# An antibody Fv against UPF0102 protein BWY60_00855

The target was UPF0102 protein BWY60_00855 from the Terrabacteria group, possibly a single domain of it.

Target sequence (residues written without a prefix): MKTSAKLLGTIGEQKSCDYLTEDGYEILEKNYRCKFGEIDIIAKKGGLIIFIEVKTRSKNNFCEPEESVNDFKIRHIRNCANYYIQQKELGDYEFNFDVISIIVKDKTMSLKHFRNCNI

Starting Fv (heavy chain H: and light chain L:, each numbered sequentially): VH: QVQLVQSGGEVKKPGASVKVSCKASGYMSKNRGISWVRQAPGQGLEWMGWILLINDKTNYEQKFQGRVTMTTDTSTGTAYMELRSLTSDDTAVYYCARLPAVPPGEPPNGTMDVWGQGTTVTVSS VL: DIQLTQSPDSLAVSLGERATINCKSSQSLYDSDKDANYLAWYQQKPGQPPKLLIYWAEFRQSGVPDRFSGSGSGTDFTLTISSLQAEDVAVYYCQQSYSSPVTFGGGTKVDIK

Modelled complex:
Amino acid sequence: MKTSAKLLGTIGEQKSCDYLTEDGYEILEKNYRCKFGEIDIIAKKGGLIIFIEVKTRSKNNFCEPEESVNDFKIRHIRNCANYYIQQKELGDYEFNFDVISIIVKDKTMSLKHFRNCNI
Amino acid sequence: QVQLVQSGGEVKKPGASVKVSCKASGYMSKNRGISWVRQAPGQGLEWMGWILLINDKTNYEQKFQGRVTMTTDTSTGTAYMELRSLTSDDTAVYYCARLPAVPPGEPPNGTMDVWGQGTTVTVSS
Amino acid sequence: DIQLTQSPDSLAVSLGERATINCKSSQSLYDSDKDANYLAWYQQKPGQPPKLLIYWAEFRQSGVPDRFSGSGSGTDFTLTISSLQAEDVAVYYCQQSYSSPVTFGGGTKVDIK
């Protein structure tokens, strides 16, 4: 049975949260929404807060997950992150935008974490 | 690689209490929870409850409500399960297991990916 | 509470042959919002803790051999071992995480014929 895009997205986000905590991050938000857009995961490690886009694909998908970000999405992610920073009074932190790429092959997942992407 | 290391086996008399410890090797994120599961000799697995590390919120299986207390010590990265008023029916291997990471305010999914080695508790008169 | 009924209670399978284990839930484990079934499969060898094999009905945990696969939806689920190996002799448990309390099936013992 083929895995739906919805299920792939849900599993990818959970595996990303599990990975991040094993890499020493504290998860602050999952599926954060505000008037400017949505951020898949927000996490913290020491004085660094990262805003994470999770991209999940199957082995049969020809597009790399990290390659499919258009100008509108980039603007919305940036605006949503700035809103979060302001609302939570996080001005003393450093910030990065990260991508987590998840590839599903034969119902098994693998993960790559791309740090400090210029979004 | 996270490992969960539990305290050693114990022999108890009926009416006593037991407190089992479960320590993560290295750092355990507060976004995690610990589930406790027991297995009587020759029997299947029985869920007892879970505790979230971030706020010590617990969820106990009804049959243990009032007899079990689950706690954490964040300074040592250790979870504890205390079972009171023991009877011979409580003779079992007790396991701790790690739950999936969740943000604050979200209940954990009950899938358990890392298990402790188990602690044998024997209750005999 | 959600009851999980496993079948068979035990089976014996020749080396290299297929083993099939069934788990039936008293209620649907399907979450339509996520298109997910909250069922897991564990392997337990004598004297060892359970080991996670399959999560969300169909996904293989990292490090689990590809001969293990999970399938099913709603109330009916299957664990398949496509080519049984000697090290696969164990008791297998299904577990639901759809609702509290968490519950397990009664187990299925797999032996070599």

Every structure and every effect on binding described here was predicted by computation, and none was measured.

Step 1. The edits L:F59Y and L:R60K changed neighbouring residues in CDR-L2. L:F59 had rested against target residues T3, L7, I11, K107 and M109. L:R60 had hydrogen-bonded to T108 and the backbone of D106, and had paired its own backbone with that of K107. The pair was predicted to be harmful, so the starting design remained the current lead. The Fv adopted a different pose, in which L:Y59 lay against Q87 and L:K60 had no stable contact. A hydroxyl may have been unwelcome in the largely nonpolar patch around L:F59, or lysine may have been a poor stand-in for arginine, but the two effects could not be separated.

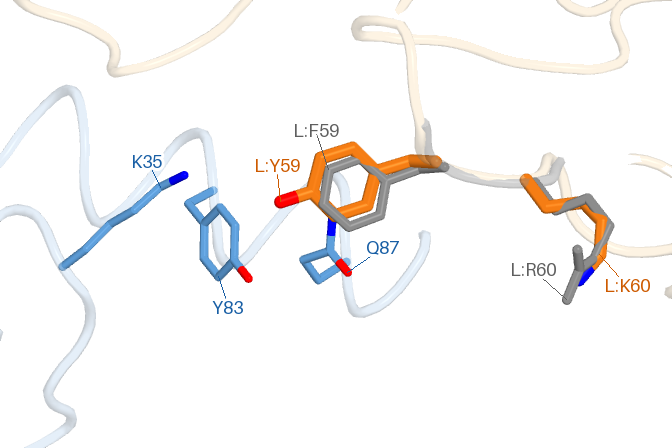
L:F59Y and L:R60K with the old binder laid onto the new pose, showing old side chains in gray, new ones in orange and target residues K35, Y83 and Q87 in blue. Here and below, any dashes link polar atoms that lie close in one sampled model; only those that persist from model to model count as bonds in the text.

Step 2. L:R60W replaced the same arginine, with its hydrogen bonds to D106, K107 and T108, by a large aromatic residue. This edit was predicted to be harmless, though it offered no gain and was not kept. The tryptophan lay against D106 and K107 without those bonds. Elsewhere, H:P103 reached I27 and L:D35 reached L7, while H:R32 lost hydrogen bonds to D18 and T21 and L:Y55 stopped packing on K15. Packing apparently could make up for the polar contacts at L:60, so arginine itself was not essential.

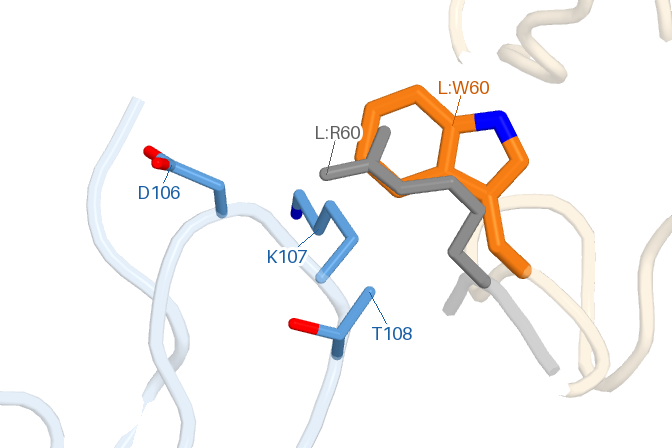
L:R60W beside target residues D106, K107 and T108.

Step 3. H:P107E altered a CDR-H3 proline that had no lasting contact with the target. The change was predicted to be helpful, and the variant became the current lead. The glutamate made no stable contact either, although H:P103 now lay against I27. Direct contacts did not explain the gain. Removing the constraint of a proline ring may have let the loop settle differently.

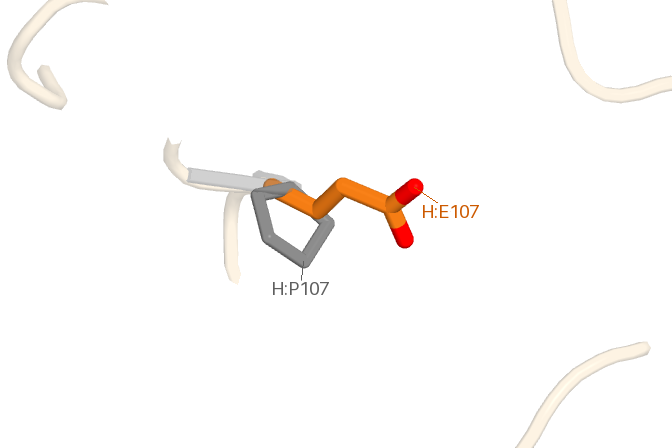
H:P107E, with no target residue close enough to be drawn.

Step 4. L:S32L and L:D33W in CDR-L1 were combined with L:Y55S in the framework. The backbone of L:S32 had hydrogen-bonded to K6, which L:D33 only grazed. L:Y55 had packed against I11 and K15 and hydrogen-bonded to K15. Together the edits were predicted to be helpful, and all three entered the current lead. L:L32 and L:W33 merely brushed K6, L:S55 made no stable contact, and L:W56 lost its contact with L7. Since the design improved while shedding contacts, relief of crowding against the target helix was a plausible reason, but this step alone could not assign the credit.

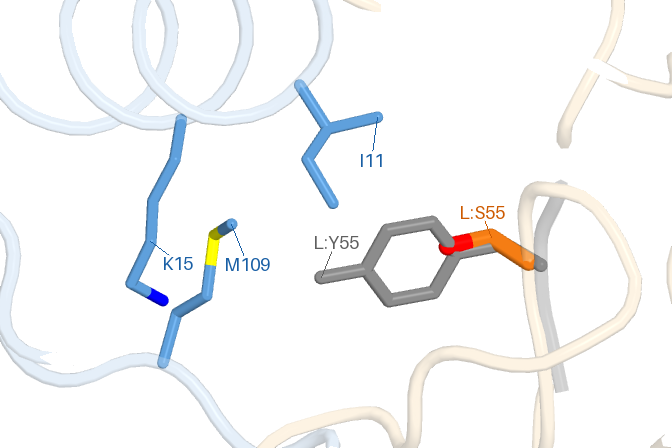
L:Y55S near target residues I11, K15 and M109.

Step 5. H:M28N put a shorter, polar side chain in place of a CDR-H1 methionine that had no consistent target contact. The predicted effect was neutral, and the current lead kept methionine. The asparagine also stayed clear of the target, while nearby H:N31 picked up a contact with E26. In this setting, neither side chain at H:28 seemed to contribute much.

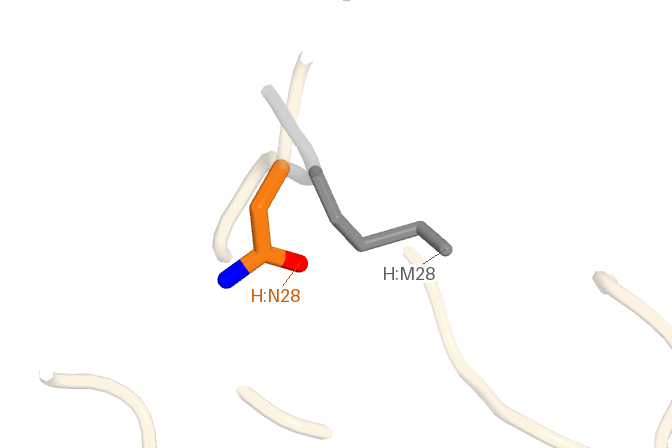
H:M28N, with no target residue near enough to appear.

Step 6. H:R32Y in CDR-H1 was tried with L:W33D and L:D35E in CDR-L1. H:R32 had packed on D18, formed salt bridges with D18 and E22, and hydrogen-bonded to T21. L:W33 had skimmed K6, and L:D35 had rested against it. The combination was predicted to be very harmful and was discarded. H:Y32 only packed against T21, and the contacts of H:N31 with T21, H:A101 with C17 and the L:K34 backbone with T10 were lost. New hydrogen bonds from the L:D33 backbone to K6 and from L:E35 to S4 did not compensate. Removing a positive charge from the acidic face of the helix was a likely cause, although that edit was not isolated.

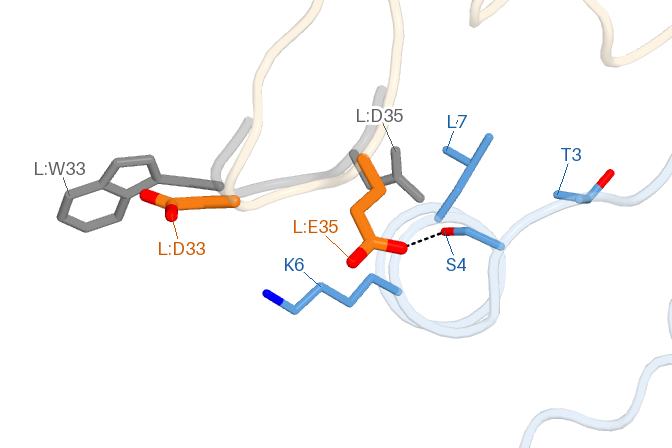
L:D35E and L:W33D near target residues T3, S4, K6 and L7.

Step 7. L:S55Y returned the original tyrosine to a framework position where serine had no stable target contact. On its own, this edit was predicted to be strongly harmful, and serine stayed. The tyrosine again packed against K15 and hydrogen-bonded to it, while L:W56 gained a contact with Q14 and H:N31 one with E26. The added contacts did not account for the decline, but the ring may have interfered with how the Fv sat on the helix. This reversal suggested that L:Y55S had been an important part of the gain in step 4.

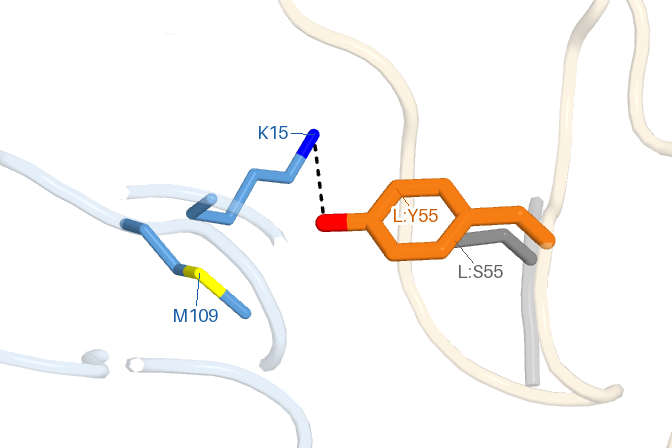
L:S55Y beside target residues K15 and M109.

Step 8. L:S62T added a methyl group to a CDR-L2 serine that had made no persistent contact with the target. The edit was predicted to be harmless and left the current lead unchanged. The threonine just reached K15. The position probably lay too far out on the rim for such a small difference to matter.

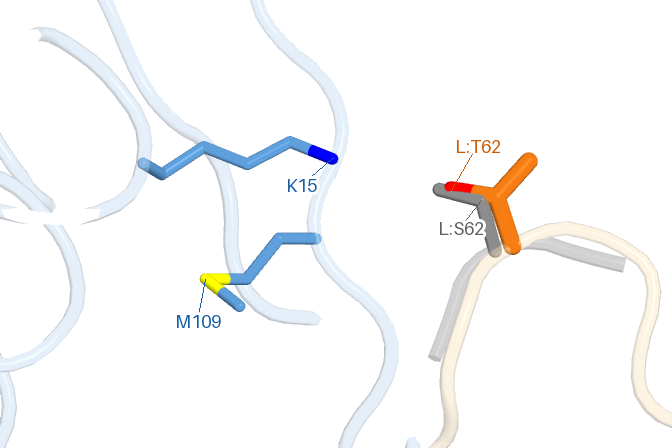
L:S62T near target residues K15 and M109.

Step 9. H:P103W changed a CDR-H3 proline that had nestled against I27, E29 and K30 on a target strand. The prediction was that this would be very harmful, so proline was retained. Despite its size, the tryptophan kept only the contact with K30, although L:W56 gained one with Q14. The indole was probably too bulky to sit where the compact proline had, which would have kept this part of the loop from lying close to the strand.

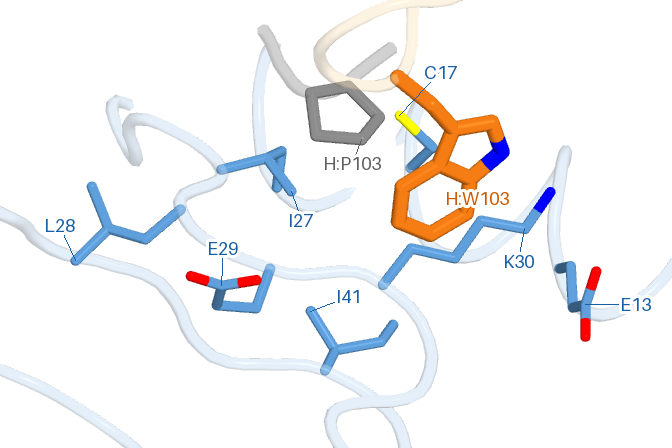
H:P103W among target residues including C17, I27, L28, E29 and K30.

Step 10. H:V102T and H:E106W both fell in CDR-H3. H:V102 had lightly touched Q14, and H:E106 had formed a salt bridge with K30. These edits were predicted to be harmful and were not carried forward. H:T102 had no stable contact, and H:W106 lay against K30 with no charge to pair with it. H:P103 lost E29, while H:A101 gained packing on D18 and L:W56 on Q14. The missing salt bridge was a reasonable explanation, but the more polar residue at H:102 could also have contributed.

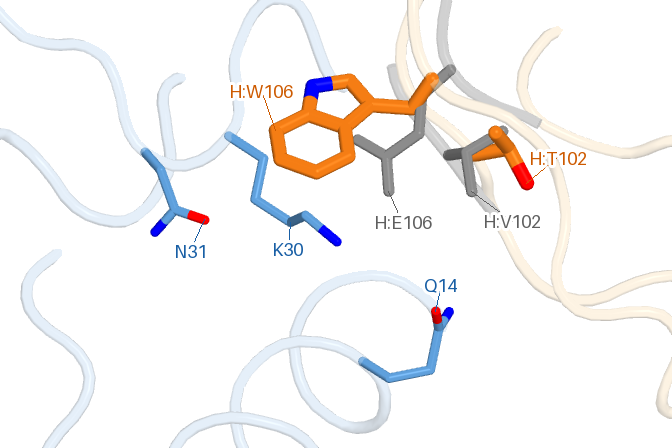
H:E106W and H:V102T with target residues Q14, K30 and N31.

Step 11. H:P103V was combined with L:F59R and L:R60T. H:P103 had lain against I27, E29 and K30, and L:F59 against L7, I11, V104 and K107. L:R60 had hydrogen bonds to D106, K107 and T108, as well as a salt bridge with D106. The set was predicted to be severely harmful and was dropped. The Fv moved to another pose, with H:V103 against R78, A81, N82 and F97, L:R59 hydrogen-bonded to the backbone of Q86, and L:T60 without a stable contact. As in step 1, replacing L:F59 and L:R60 together coincided with loss of the original pose. A charged residue would be expected to suit the phenylalanine's nonpolar site poorly, though any of the edits might have been responsible.

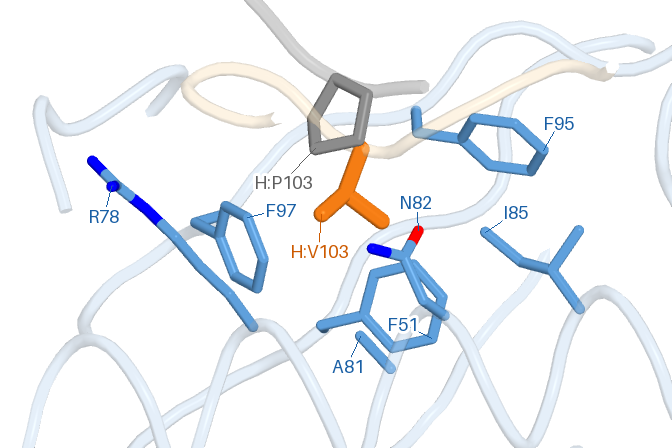
H:P103V with the old binder laid onto the new pose, near target residues including R78, A81, N82 and F97.

Step 12. H:R32Y in CDR-H1 was tried with H:P100D in CDR-H3 and L:K34D in CDR-L1. H:R32 had engaged D18, T21 and E22, and H:P100 had packed on Q14. L:K34 had rested on T10 and hydrogen-bonded to it through its backbone. This combination was predicted to be very harmful, and the current lead stood. No reliable pose emerged, so new contacts could not be assigned. The edits removed positive charges and added negative ones, which may have disfavored binding near D18 and E22. H:R32Y was shared with step 6, adding to the suspicion against it without proving the case.

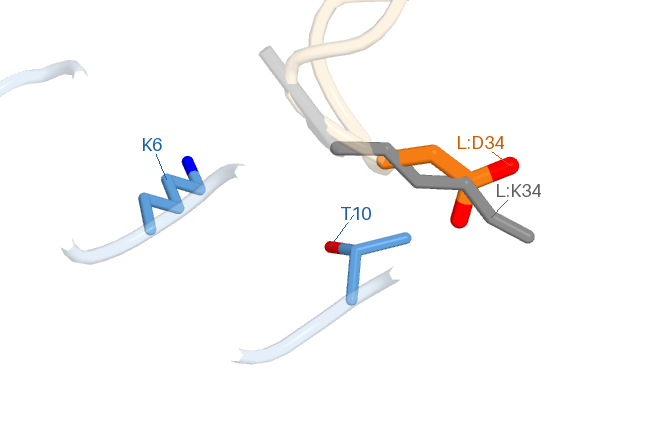
L:K34D with the variant laid onto the earlier design's pose, near target residues K6 and T10.

Step 13. H:Y27F and H:S29I made CDR-H1 more hydrophobic. H:Y27 had lain against G24, and H:S29 against T21. The pair was predicted to be harmless but no improvement, and was set aside. H:F27 and H:V2 now packed on E22, while H:I29 had no stable contact. H:M28 packed on T21 and formed a hydrogen bond between their backbones. Meanwhile H:N31 and H:A101 lost T21, and H:P103 lost I27. The loop seemed to have shifted around the end of the helix, with gains and losses roughly cancelling.

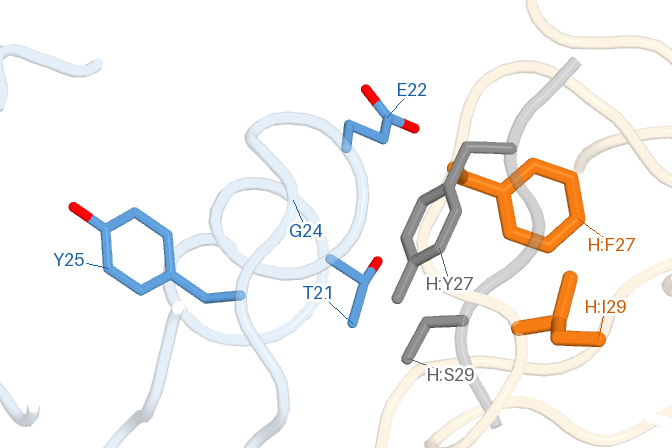
H:Y27F and H:S29I beside target residues T21, E22, G24 and Y25.

Step 14. H:M28N in CDR-H1 was paired with L:W33D in CDR-L1. The methionine had no stable target contact, and the tryptophan only grazed K6. This pairing was predicted to be helpful, and both edits joined the current lead. H:N28 packed against T21, G24 and Y25, hydrogen-bonded to the backbones of G24 and Y25, and paired its own backbone with that of T21. H:V2 and H:Y27 reached E22, and H:K30 reached E26. In exchange, H:S29 and H:N31 left T21, and H:R32 lost its salt bridge with E22. L:D33 still only brushed K6. The asparagine amide appeared well suited to the exposed backbone just past the helix. However, H:M28N alone had been neutral in step 5 and L:W33D was never tested alone, so the credit belonged to the pair.

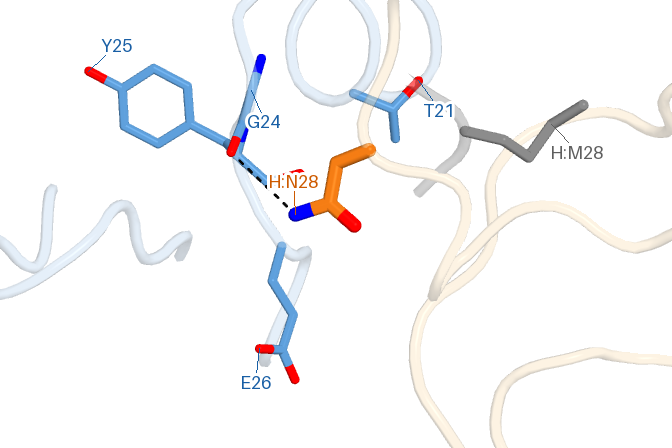
H:M28N with target residues T21, G24, Y25 and E26.

Step 15. L:E58Y replaced a CDR-L2 glutamate that had packed against K107 and formed a salt bridge with it. Little change was predicted, making the edit harmless, and glutamate was kept. The tyrosine still lay against K107, and the backbone of L:G70 gained a hydrogen bond to that lysine. These contacts may have offset the lost charge pair, which was evidently replaceable.

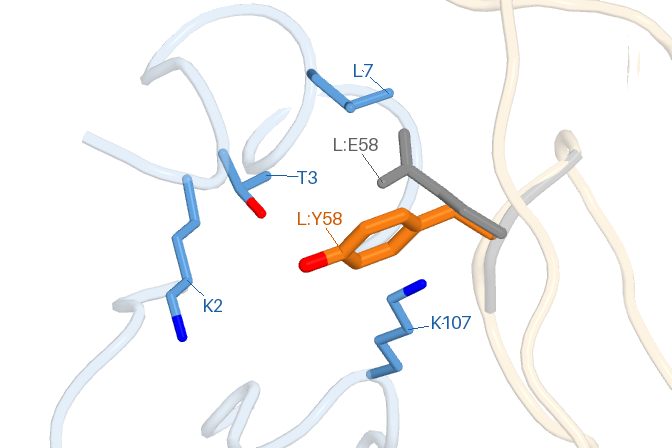
L:E58Y near target residues K2, T3, L7 and K107.

Step 16. H:A101N enlarged a CDR-H3 alanine that had packed on C17 while its backbone hydrogen-bonded to Q14 and D18. This single edit was predicted to be highly harmful and was rejected. The asparagine kept the contacts with C17 and D18 but lost the bond to Q14. Further along the loop, H:P103 lost E29 and H:E106 lost its salt bridge with K30. Gains by L:D33 at K6 and by L:F59 at T3 and M109 did not make up for this. The larger, polar side chain probably fitted poorly against the helix and displaced the rest of the loop.

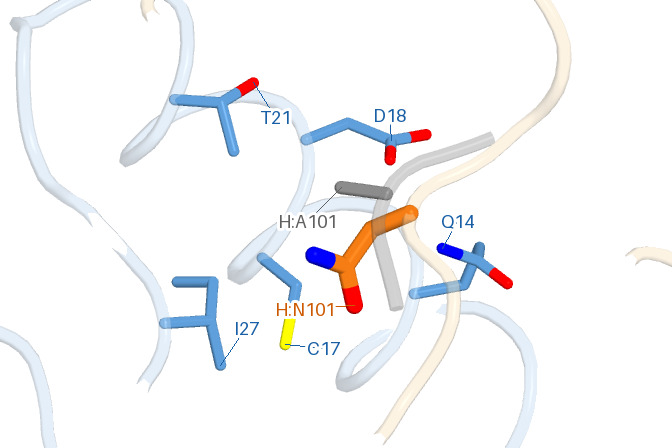
H:A101N among target residues Q14, C17, D18, T21 and I27.

Step 17. H:P103G removed the ring of the CDR-H3 proline, which in the current lead rested on E29 and K30. The edit was predicted to be harmless, with no advantage, so proline remained. The glycine made only glancing contact with I27 and K30, but H:P104 now packed on L28 and H:E106 on K30. Neighbouring residues apparently took up the slack. Together with step 9, this suggested that the position needed a small residue more than it needed proline.

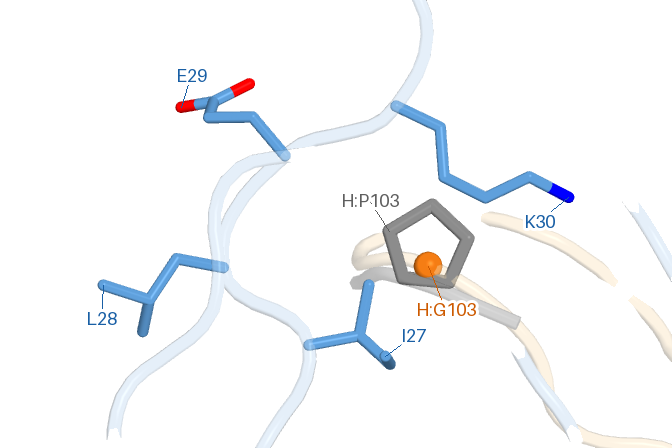
H:P103G beside target residues I27, L28, E29 and K30.

The best design overall was the one from step 14, which carried H:M28N, H:P107E, L:S32L and L:Y55S, with L:D33 restored. It was predicted to be far better than the starting Fv, and its interface was modelled with confidence.

Final Fv: VH: QVQLVQSGGEVKKPGASVKVSCKASGYNSKNRGISWVRQAPGQGLEWMGWILLINDKTNYEQKFQGRVTMTTDTSTGTAYMELRSLTSDDTAVYYCARLPAVPPGEEPNGTMDVWGQGTTVTVSS VL: DIQLTQSPDSLAVSLGERATINCKSSQSLYDLDKDANYLAWYQQKPGQPPKLLISWAEFRQSGVPDRFSGSGSGTDFTLTISSLQAEDVAVYYCQQSYSSPVTFGGGTKVDIK

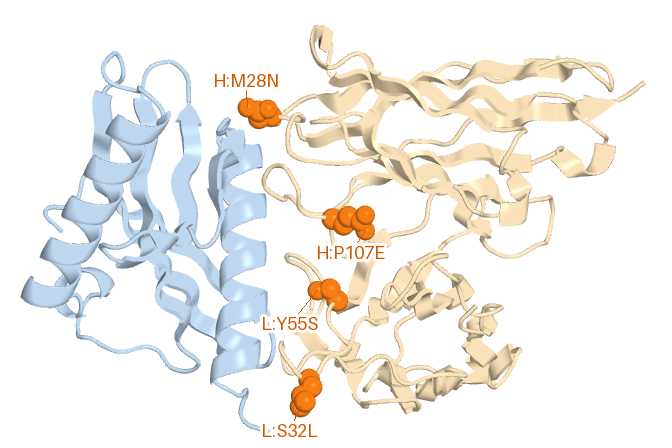
The whole final complex, with the target in pale blue, the binder in pale orange and the side chains that differ from the start as orange spheres.

The predictions favored a binder that followed the target's first helix, from K6 to E22, and reached the strands on either side. On the acidic part of that helix they favored positive charge, with H:R32 at D18 and T21 and H:R98 at E22. Beyond the helix, polar CDR-H1 residues suited the surface: H:N28 bonded to the backbones of T21, G24 and Y25, H:K30 paired with E26, and H:N31 bonded to the backbone of I27. In CDR-H3 they favored alanine at H:101 against C17, proline or glycine at H:103, and probably an acidic H:106 facing K30. Glutamate was preferred to proline at H:107, despite making no stable contact.

In the light chain, the favored designs kept the aromatic L:W56 on T10 and I11 and L:F59 on L7, I11, V104 and K107, with L:K34 at T10 and L:D35 at S4 and K6. A small serine was preferred at L:55, while L:58 and L:60 each tolerated an aromatic residue in place of a charged one. The clearest things to avoid were tyrosine at L:55, asparagine at H:101 and tryptophan at H:103. On weaker evidence from combined edits, the predictions also disfavored removing the charge of H:R32 or H:E106, and replacing L:F59 and L:R60 together.